The starting design is a nanobody against the phenylpropionate dioxygenase ferredoxin subunit, a small bacterial iron-sulfur protein that passes electrons along. Nothing here has been measured at the bench: every structure and every effect on binding is computed.

Target sequence: MTWIRACEIDAVDDGEATVLQRSPEPPVAVFNVGGEFFATDDTCTHDNYSLADGYIDDEVVECPLHMAKFCIRTGKVLSPPATRGLTSYPVKVEDGAVYVDV
Starting design: QVQLVESGGGLVQAGGSLRLSCGASGTISDFYYTGWYRQASGKQRELVASIRRSGRTRYADSVKGRFTISRDNAKNTVYLQMNSLKPEDTAVYYCKAVRYRSGDVYRYWGQGTQVTVSS

Computed backbone of the complex, before any changes:
Amino acid sequence: MTWIRACEIDAVDDGEATVLQRSPEPPVAVFNVGGEFFATDDTCTHDNYSLADGYIDDEVVECPLHMAKFCIRTGKVLSPPATRGLTSYPVKVEDGAVYVDV
Amino acid sequence: QVQLVESGGGLVQAGGSLRLSCGASGTISDFYYTGWYRQASGKQRELVASIRRSGRTRYADSVKGRFTISRDNAKNTVYLQMNSLKPEDTAVYYCKAVRYRSGDVYRYWGQGTQVTVSS
Repeated sequence: MTWIRACEIDAVDDGEATVLQRSPEPPVAVFNVGGEFFATDDTCTHDNYSLADGYIDDEVVECPLHMAKFCIRTGKVLSPPATRGLTSYPVKVEDGAVYVDV
Repeated sequence: QVQLVESGGGLVQAGGSLRLSCGASGTISDFYYTGWYRQASGKQRELVASIRRSGRTRYADSVKGRFTISRDNAKNTVYLQMNSLKPEDTAVYYCKAVRYRSGDVYRYWGQGTQVTVSS
């Protein structure tokens, strides 16, 4: 378990996301939904599209290429064409920053 | 433990105004996020307006220019001023608050207040 500082708590607005870049590991999307932070794999499991750039509606993110939908809270796939969910990562907020457990 | 109580709902004619209040039993300035949501019969709950501890606000497109969210830390209250009301604004309005303590998220919802706008 390794907590990585992803962003300042005020840097990502409600209904938005940012990318926590990692190396050599794949990037992590960090979402703000109604004041709550969540983290999942950033790469859509159907397409090579960044989910941080997807359409966010409440706890659902949609990849705009083929409209695959995922639950932001759990990473669970919600609609085709995706068939495999996203890894969901624990998040904590300390000292004004968002941390992700990768 | 925080409790949120909404008030100010009621029946109003189209074009009228209402001011909703969300009173908190805890210190409202400690909340990262406070928001007003609404749920019309048979629909999903949707964001209406929110305010962060920084003072930054966000509004649903359907209410921009008509509704104003504000916070009074001394009264421990968040307000939603609703002007130029339309029948489409009819819903139960809920207050939500979010805070972080010791790395953990705490979220609170009120029980709601009914707003009915007649044509």

The design sits with all three of its variable loops on one face of the target. In the first loop, Tyr32 packs on target Ile9, Gly35 and Phe37 and hydrogen-bonds to target Asn32 and the backbone of Ile9, while Tyr33 lies against target Asp14, Gly34 and Gly35. The second loop is rich in arginine and faces an acidic stretch: Arg53 pairs with target Asp10, Arg52 and Arg56 with Asp13, and Arg58 with Asp14. In the third loop, Tyr100 packs on target Ile9, Phe37 and Val93, and Gly103 bonds backbone to backbone with Val93. Lys96, Val98, Val105 and Arg107 gather around target Glu36.

Each candidate carries two swaps, made on the reference, which is the best design so far. An outcome therefore belongs to the pair. When a candidate is predicted to bind better, both of its swaps are kept and it becomes the new reference.

## Candidate 1: Arg53 and Arg56

The variant with methionine in place of Arg53 and valine in place of Arg56 shows much poorer predicted binding. In the reference, these second-loop arginines form salt bridges with target Asp10 and Asp13. Both replacements are uncharged and greasy, so neither can answer an acid, which probably accounts for the loss. The model no longer places the binder with confidence, so no new contacts can be read. The reference stays.

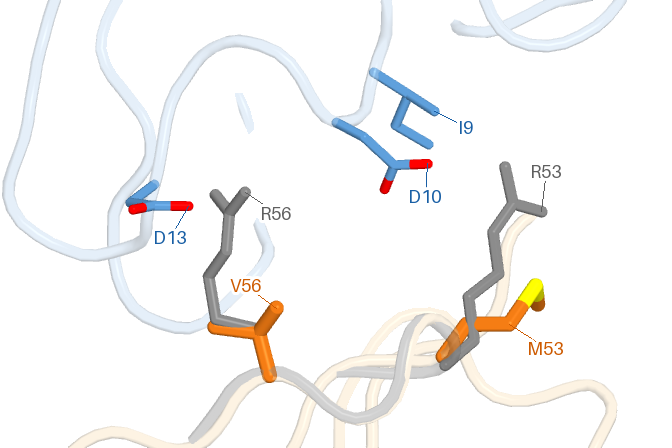
Methionine in place of Arg53 and valine in place of Arg56, laid onto the earlier pose near target Ile9, Asp10 and Asp13, with old side chains gray, new ones orange and target residues blue. Dashes in these pictures mark polar contacts in a single prediction; the text counts only contacts that most of the models share.

## Candidate 2: Tyr32 and Tyr33

If arginine replaces Tyr32 and phenylalanine replaces Tyr33, binding is predicted to go down sharply. Tyr32 combines packing on target Ile9, Gly35 and Phe37 with hydrogen bonds to Asn32 and the backbone of Ile9. Arginine brings charge to a partly greasy spot, a likely handicap. Phenylalanine keeps the ring of Tyr33 but drops its hydroxyl. The predicted pose is too uncertain to show which swap matters more, and the reference is unchanged.

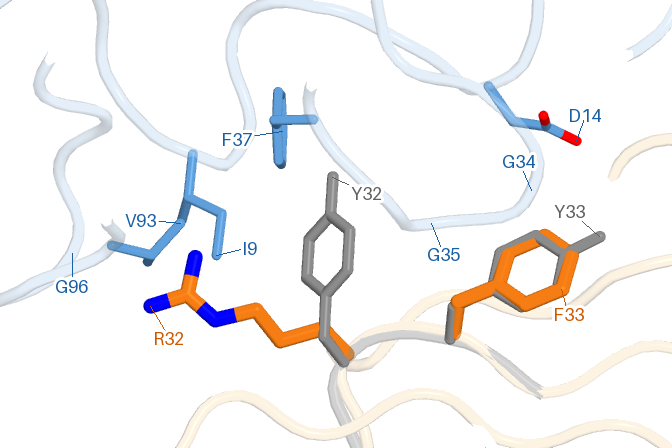
Arginine in place of Tyr32 and phenylalanine in place of Tyr33, laid onto the earlier pose beside target Ile9, Asp14, Gly34, Gly35 and Phe37.

## Candidate 3: Ser102 and Val105

Introduced into the reference, aspartate in place of Ser102 and alanine in place of Val105 produce a predicted gain in binding to the target. Both positions are in the third loop. Ser102 only grazes target Glu94, and Asp102 holds no steady contact at all. Val105 packs on target Glu36, where the smaller alanine makes only a faint touch. Tyr100 also loses its packing on target Phe37. The contacts shrink rather than grow, so they do not explain the gain. Both swaps carry forward into a new reference.

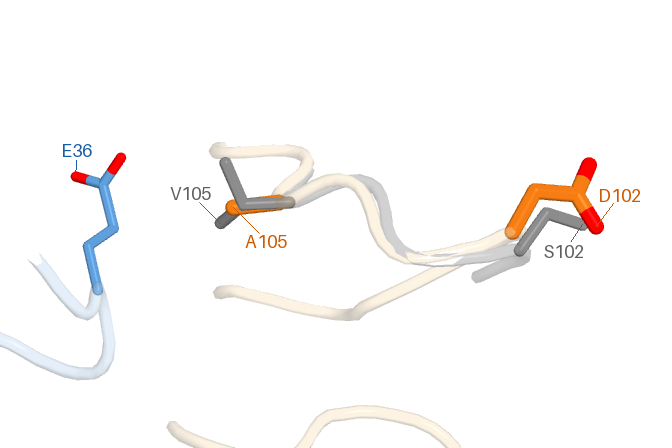
Alanine in place of Val105 and aspartate in place of Ser102, with target Glu36.

## Candidate 4: Tyr33 and Val98

The model suggests that histidine in place of Tyr33 and arginine in place of Val98 leave affinity for the target far lower than before. Tyr33 covers target Asp14, Gly34 and Gly35, and Val98 packs on target Glu36 from the third loop. Arginine at 98 might be expected to suit an acid, yet the pair fails. One possible reason is that histidine is smaller and more polar than tyrosine, so it covers the glycines less well. No reliable pose emerges, and the reference holds.

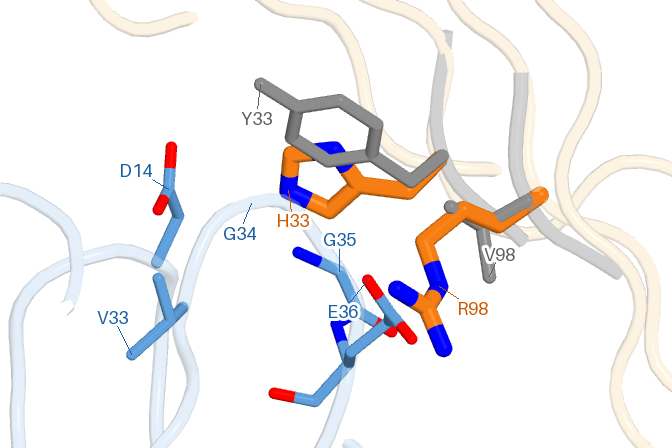
Arginine in place of Val98 and histidine in place of Tyr33, laid onto the earlier pose near target Asp14, Gly34, Gly35 and Glu36.

## Candidate 5: Arg58 and Gly103

Glutamine in place of Arg58 together with arginine in place of Gly103 appears strongly detrimental to predicted binding. Arg58, at the edge of the second loop, forms a salt bridge with target Asp14 and hydrogen-bonds to its backbone; glutamine is polar but has no charge. Gly103 has no side chain and meets target Val93 through its backbone. A long arginine there probably crowds that close approach. The model finds no dependable placement, and neither swap is kept.

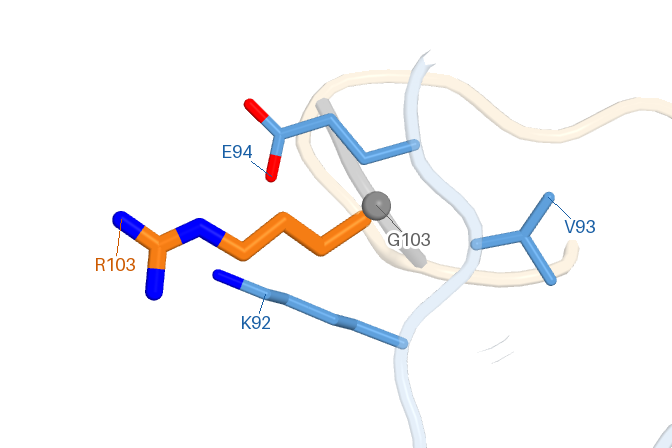
Arginine in place of Gly103, with target Lys92, Val93 and Glu94.

## Candidate 6: Tyr32 and Val98

The variant with leucine in place of Tyr32 and phenylalanine in place of Val98 shows much poorer predicted binding. Leucine is greasy enough for target Ile9 and Phe37, but it cannot make the hydrogen bonds that Tyr32 makes to Asn32 and the backbone of Ile9, and that is the likelier weakness. Phenylalanine is much bulkier than the valine that rests on target Glu36. The binding pose is lost to view, so the two effects cannot be separated. The reference remains.

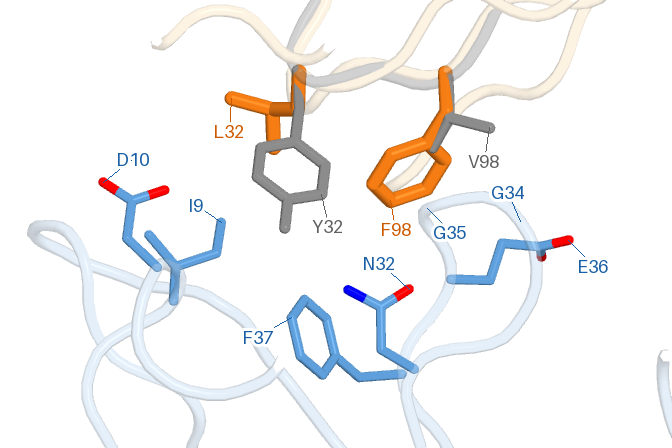
Leucine in place of Tyr32 and phenylalanine in place of Val98, laid onto the earlier pose around target Ile9, Asn32, Gly35, Glu36 and Phe37.

## Candidate 7: Tyr33 and Tyr100

If proline replaces Tyr33 and phenylalanine replaces Tyr100, binding is predicted to fall a long way. Proline removes the aromatic ring that covers target Asp14, Gly34 and Gly35. Tyr100, in the third loop, packs on target Ile9 and Val93 and hydrogen-bonds to the backbone of Gly35 and Phe37. Phenylalanine can still pack but has no hydroxyl for those bonds, a plausible part of the cost. No trustworthy pose results, and the reference is kept.

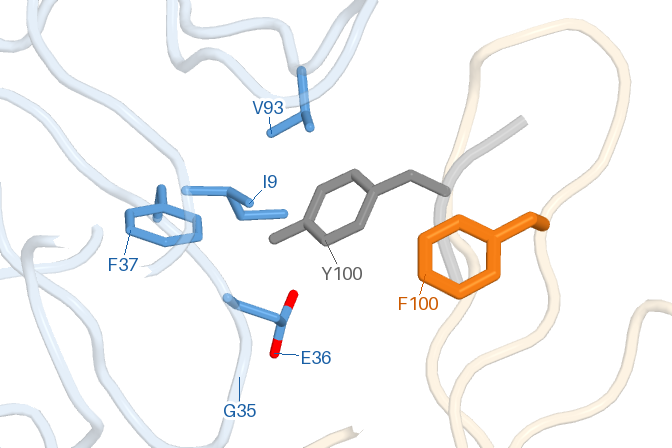
Phenylalanine in place of Tyr100, laid onto the earlier pose among target Ile9, Gly35, Phe37 and Val93.

## Candidate 8: Val98 and Tyr100

Introduced into the reference, histidine in place of Val98 and glutamine in place of Tyr100 produce a large predicted loss in binding to the target. Glutamine could in principle hydrogen-bond as Tyr100 does with the backbone of target Gly35 and Phe37, but it is a poor match for greasy Ile9 and Val93, where an aromatic ring has been packing. Histidine also makes position 98 more polar beside Glu36. The model cannot settle the complex, and both swaps are dropped.

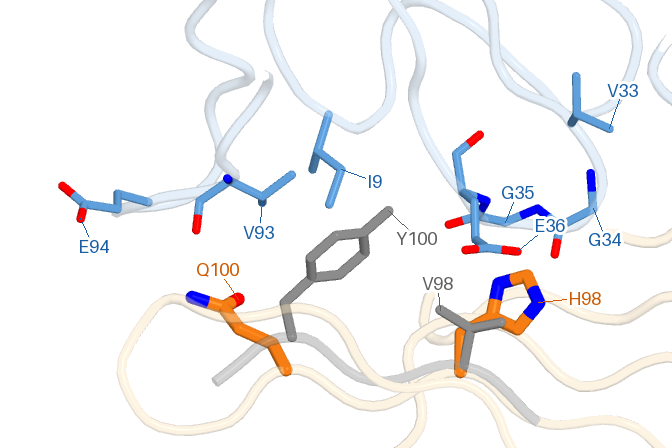
Glutamine in place of Tyr100 and histidine in place of Val98, laid onto the earlier pose near target Ile9, Gly35, Glu36, Phe37 and Val93.

## Candidate 9: Ser54 and Arg99

The model suggests that asparagine in place of Ser54 and glutamate in place of Arg99 leave affinity for the target higher than before. Ser54, in the second loop, has no steady contact, whereas the larger Asn54 packs on target Asp10, a modest and plausible contribution. Position 99, in the third loop, has no steady contact before or after. Nearby, Ser50 gains a hydrogen bond to target Asp14 while Arg58 loses its bond to that residue's backbone. Both swaps are carried forward, and this becomes the reference.

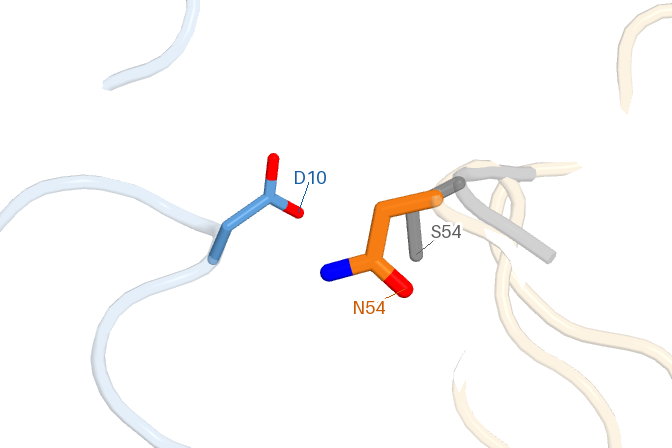
Asparagine in place of Ser54, with target Asp10.

## Candidate 10: Tyr33 and Lys96

Glutamate in place of Tyr33 together with isoleucine in place of Lys96 appears severely detrimental to predicted binding. Tyr33 packs against target Asp14, so glutamate sets one negative charge close to another, a likely source of repulsion. Lys96, in the third loop, hydrogen-bonds to the backbone of target Gly34, which the side chain of isoleucine cannot do. No confident arrangement is predicted, and the reference stands.

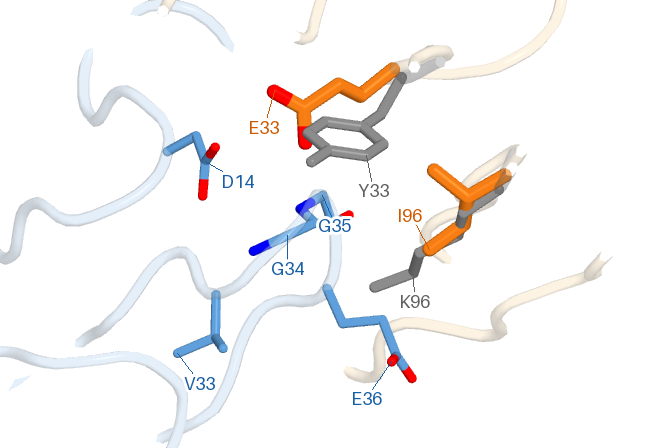
Glutamate in place of Tyr33 and isoleucine in place of Lys96, laid onto the earlier pose near target Asp14, Gly34, Gly35 and Glu36.

## Candidate 11: Arg52 and Val98

The variant with serine in place of Arg52 and leucine in place of Val98 shows essentially unchanged predicted binding. Serine gives up the salt bridge to target Asp13 and touches nothing steadily. Leucine, close to valine in size and character, keeps the packing on target Gly35 and Glu36. Elsewhere, Arg53 regains its salt bridge with Asp10 and Ala105 packs on Glu36, while Arg107 loses its packing there. These shifts may offset one another. The reference does not change.

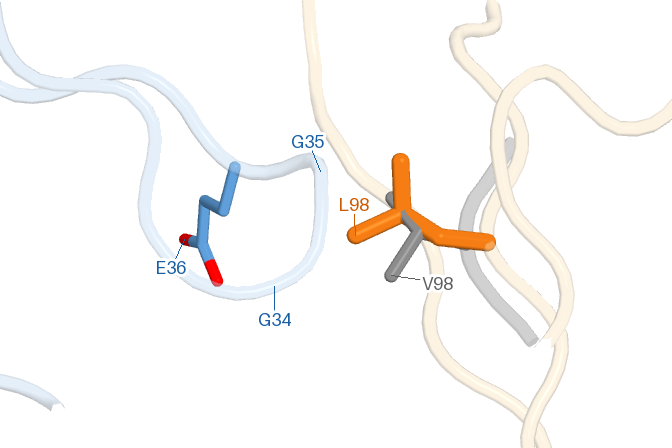
Leucine in place of Val98, with target Gly34, Gly35 and Glu36.

## Candidate 12: Gly103 and Arg107

If alanine replaces Gly103 and lysine replaces Arg107, binding is predicted to go down. Ala103 keeps the backbone bond to target Val93 and even packs on Lys92 and Glu94. Lys107 keeps the salt bridge to target Glu36, and like Arg107 it sits close to the like-charged Arg73. Arg58 also regains its bond to the backbone of Asp14. On paper nothing is lost, so the contacts leave the decline unexplained. The reference is retained.

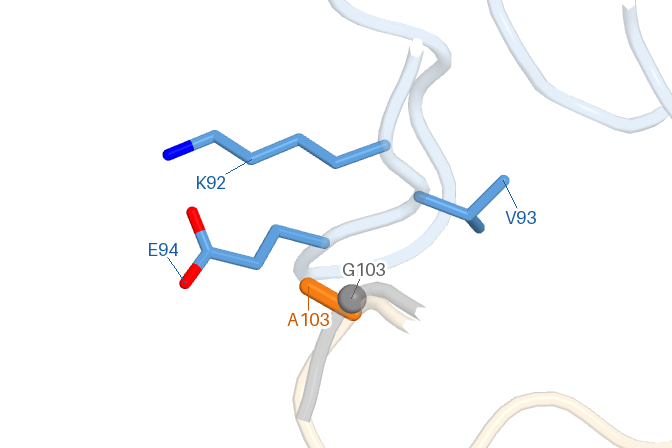
Alanine in place of Gly103, with target Lys92, Val93 and Glu94.

## Candidate 13: Tyr32 and Ser50

Introduced into the reference, serine in place of Tyr32 and glycine in place of Ser50 produce a steep predicted loss in binding to the target. Here the pose can be read. Ser32 merely brushes target Ile9 and Gly35; it is probably too small to replace the ring. Gly50 loses the hydrogen bond to target Asp14. Tyr33 no longer packs on Asp14, and Tyr100 loses its bond to the backbone of Gly35. New contacts from Arg58, Tyr100 and Ala105 do not make up for this, and the reference stays.

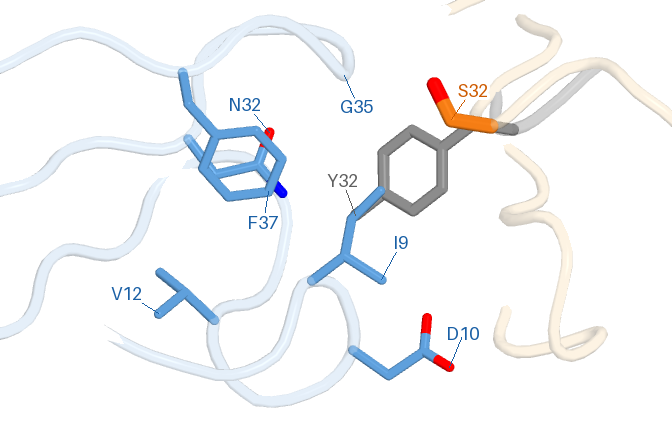
Serine in place of Tyr32, with target Ile9, Asn32, Gly35 and Phe37.

## Candidate 14: Tyr32 and Tyr100

The model suggests that phenylalanine in place of both Tyr32 and Tyr100 leaves affinity for the target far lower than before. This candidate keeps both rings and removes only their hydroxyls. In the reference, Tyr32 hydrogen-bonds to target Asn32 and the backbone of Ile9, and Tyr100 to the backbone of Gly35 and Phe37. The result suggests that packing alone is not enough, though it cannot say which hydroxyl counts more. The pose is unresolved, and the reference holds.

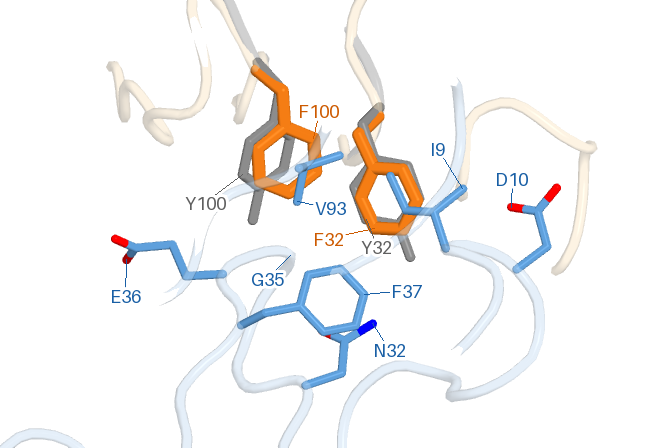
Phenylalanine in place of Tyr32 and of Tyr100, laid onto the earlier pose among target Ile9, Asn32, Gly35, Phe37 and Val93.

## Candidate 15: Tyr32 and Asn54

Methionine in place of Tyr32 together with threonine in place of Asn54 appears highly detrimental to predicted binding. Thr54 still packs on target Asp10. Met32 still packs on target Ile9 and Gly35, but it loses Phe37 and both hydrogen bonds, as expected of a side chain with no hydroxyl. Hydrogen bonds from Ser50, Lys96 and Tyr100 to the target also disappear, against small packing gains by Tyr100 and Ala105. Neither swap is adopted.

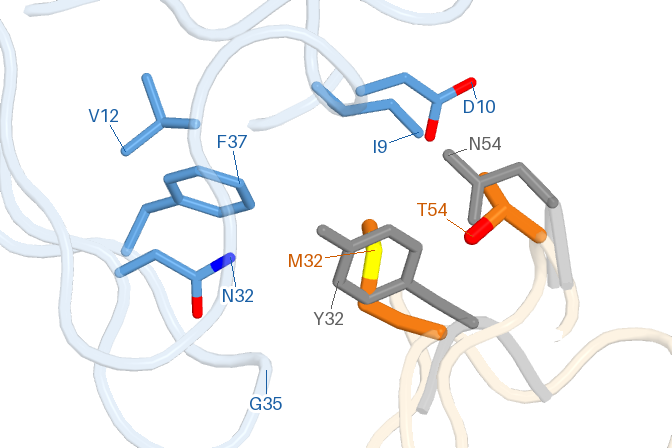
Methionine in place of Tyr32 and threonine in place of Asn54, with target Ile9, Asp10, Asn32, Gly35 and Phe37.

## Candidate 16: Asn54 and Tyr100

The variant with valine in place of Asn54 and methionine in place of Tyr100 shows much poorer predicted binding. Methionine is greasy enough to lie on target Val93, but it has neither the ring nor the hydroxyl with which Tyr100 reaches the backbone of Gly35 and Phe37. Valine is less polar than the asparagine that packs on target Asp10. The model offers no firm pose, and the reference is unchanged.

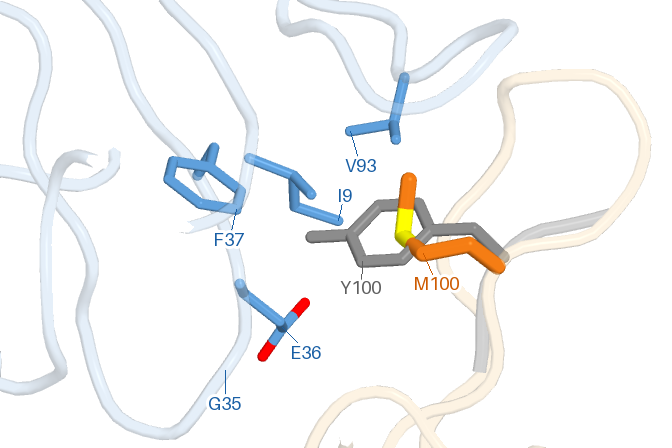
Methionine in place of Tyr100, laid onto the earlier pose near target Ile9, Gly35, Phe37 and Val93.

## Candidate 17: Arg52 and Arg58

If asparagine replaces Arg52 and lysine replaces Arg58, binding is predicted to go up. Asn52 exchanges the salt bridge with target Asp13 for a hydrogen bond. Lys58 still packs on target Asp14 and now bonds to its backbone, without a listed salt bridge. Around them, Arg53 pairs with Asp10, Arg56 bonds to the backbone of Asp10, and Tyr100 packs on Phe37; Ser50 and Asn54 each lose a contact. A less crowded set of positive charges may help. Both swaps are kept in a new reference.

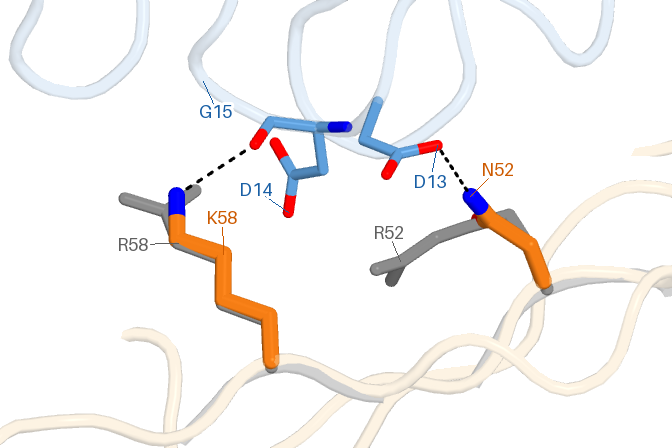
Asparagine in place of Arg52 and lysine in place of Arg58, with target Asp13, Asp14 and Gly15.

## Candidate 18: Ser50 and Tyr100

Introduced into the reference, histidine in place of Ser50 and threonine in place of Tyr100 produce a large predicted loss in binding to the target. Threonine has a hydroxyl but no ring, so it is probably too small to cover target Ile9, Phe37 and Val93 as Tyr100 does. Ser50 only grazes target Asp14, and histidine is considerably bulkier. The predicted complex is not dependable, and the reference stays.

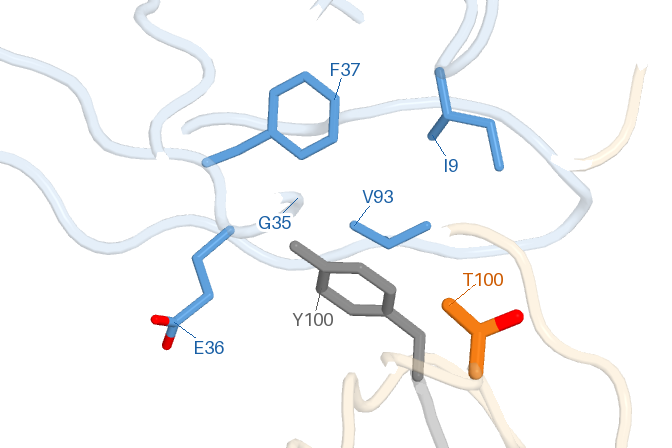
Threonine in place of Tyr100, with target Ile9, Gly35, Glu36, Phe37 and Val93.

## Candidate 19: Tyr33 and Arg56

The model suggests that lysine in place of Tyr33 and glutamine in place of Arg56 leave affinity for the target far lower than before. Lysine could attract target Asp14 but lacks the ring that also covers Gly34 and Gly35. Glutamine cannot form the salt bridge that Arg56 makes with target Asp13, a likely cost. No confident pose supports a finer reading, and neither swap is kept.

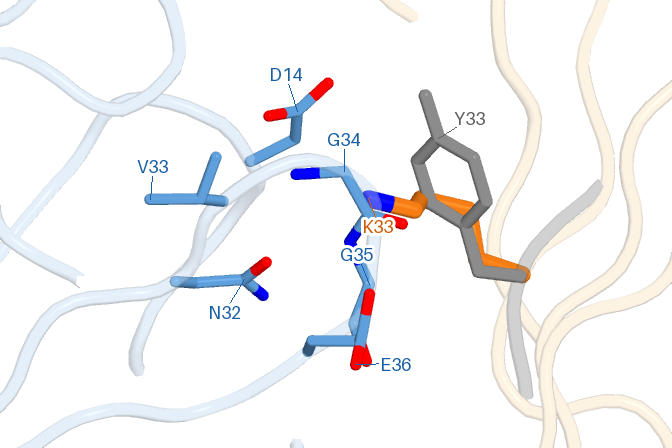
Lysine in place of Tyr33, laid onto the earlier pose near target Asp14, Gly34, Gly35 and Glu36.

## The design that stands

The best design is the reference set by candidate 17. It carries Asn52, Asn54, Lys58, Glu99, Asp102 and Ala105, and it is predicted to bind far better than the starting design, with a confident interface.

Final design: QVQLVESGGGLVQAGGSLRLSCGASGTISDFYYTGWYRQASGKQRELVASINRNGRTKYADSVKGRFTISRDNAKNTVYLQMNSLKPEDTAVYYCKAVEYRDGDAYRYWGQGTQVTVSS

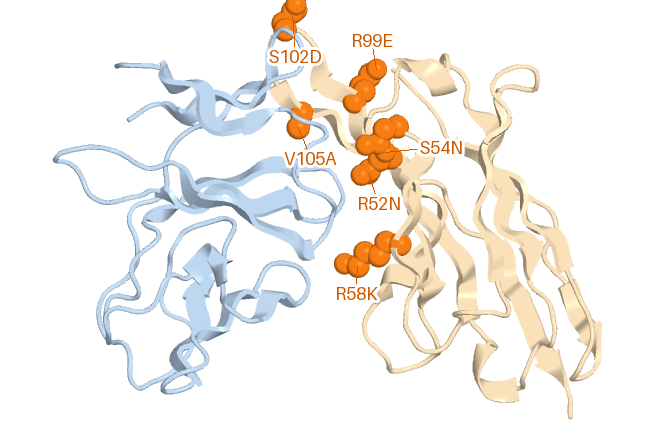
The whole final complex, target pale blue and binder pale orange, with the side chains that differ from the start as orange spheres.

## What this target wants from a binder

The predictions favor tyrosine at 32, 33 and 100. Every replacement tried there comes with a large predicted loss, always alongside a second swap. At 32 and 100, the binder seems to need both a ring for target Ile9, Phe37 or Val93 and a hydroxyl for hydrogen bonds. At 33, an aromatic side chain over Asp14 and the two glycines looks best, and a negative charge looks especially unwise.

Facing target Asp10, Asp13 and Asp14, the predictions favor positive charge at 53, 56 and 58, with lysine acceptable at 58. Position 52 is more forgiving: asparagine is part of a gain, and serine part of a draw. Asparagine at 54 also belongs to a winning pair.

In the third loop, Gly103 is best left alone, Lys96 is worth keeping for its bond to Gly34, and a modest greasy residue such as valine or leucine suits 98. Arg107 pairs with target Glu36, and its one replacement, lysine, comes in a losing pair. The gains that came with Asp102, Ala105 and Glu99 are worth keeping, but their contacts do not explain them, so they make weak general rules.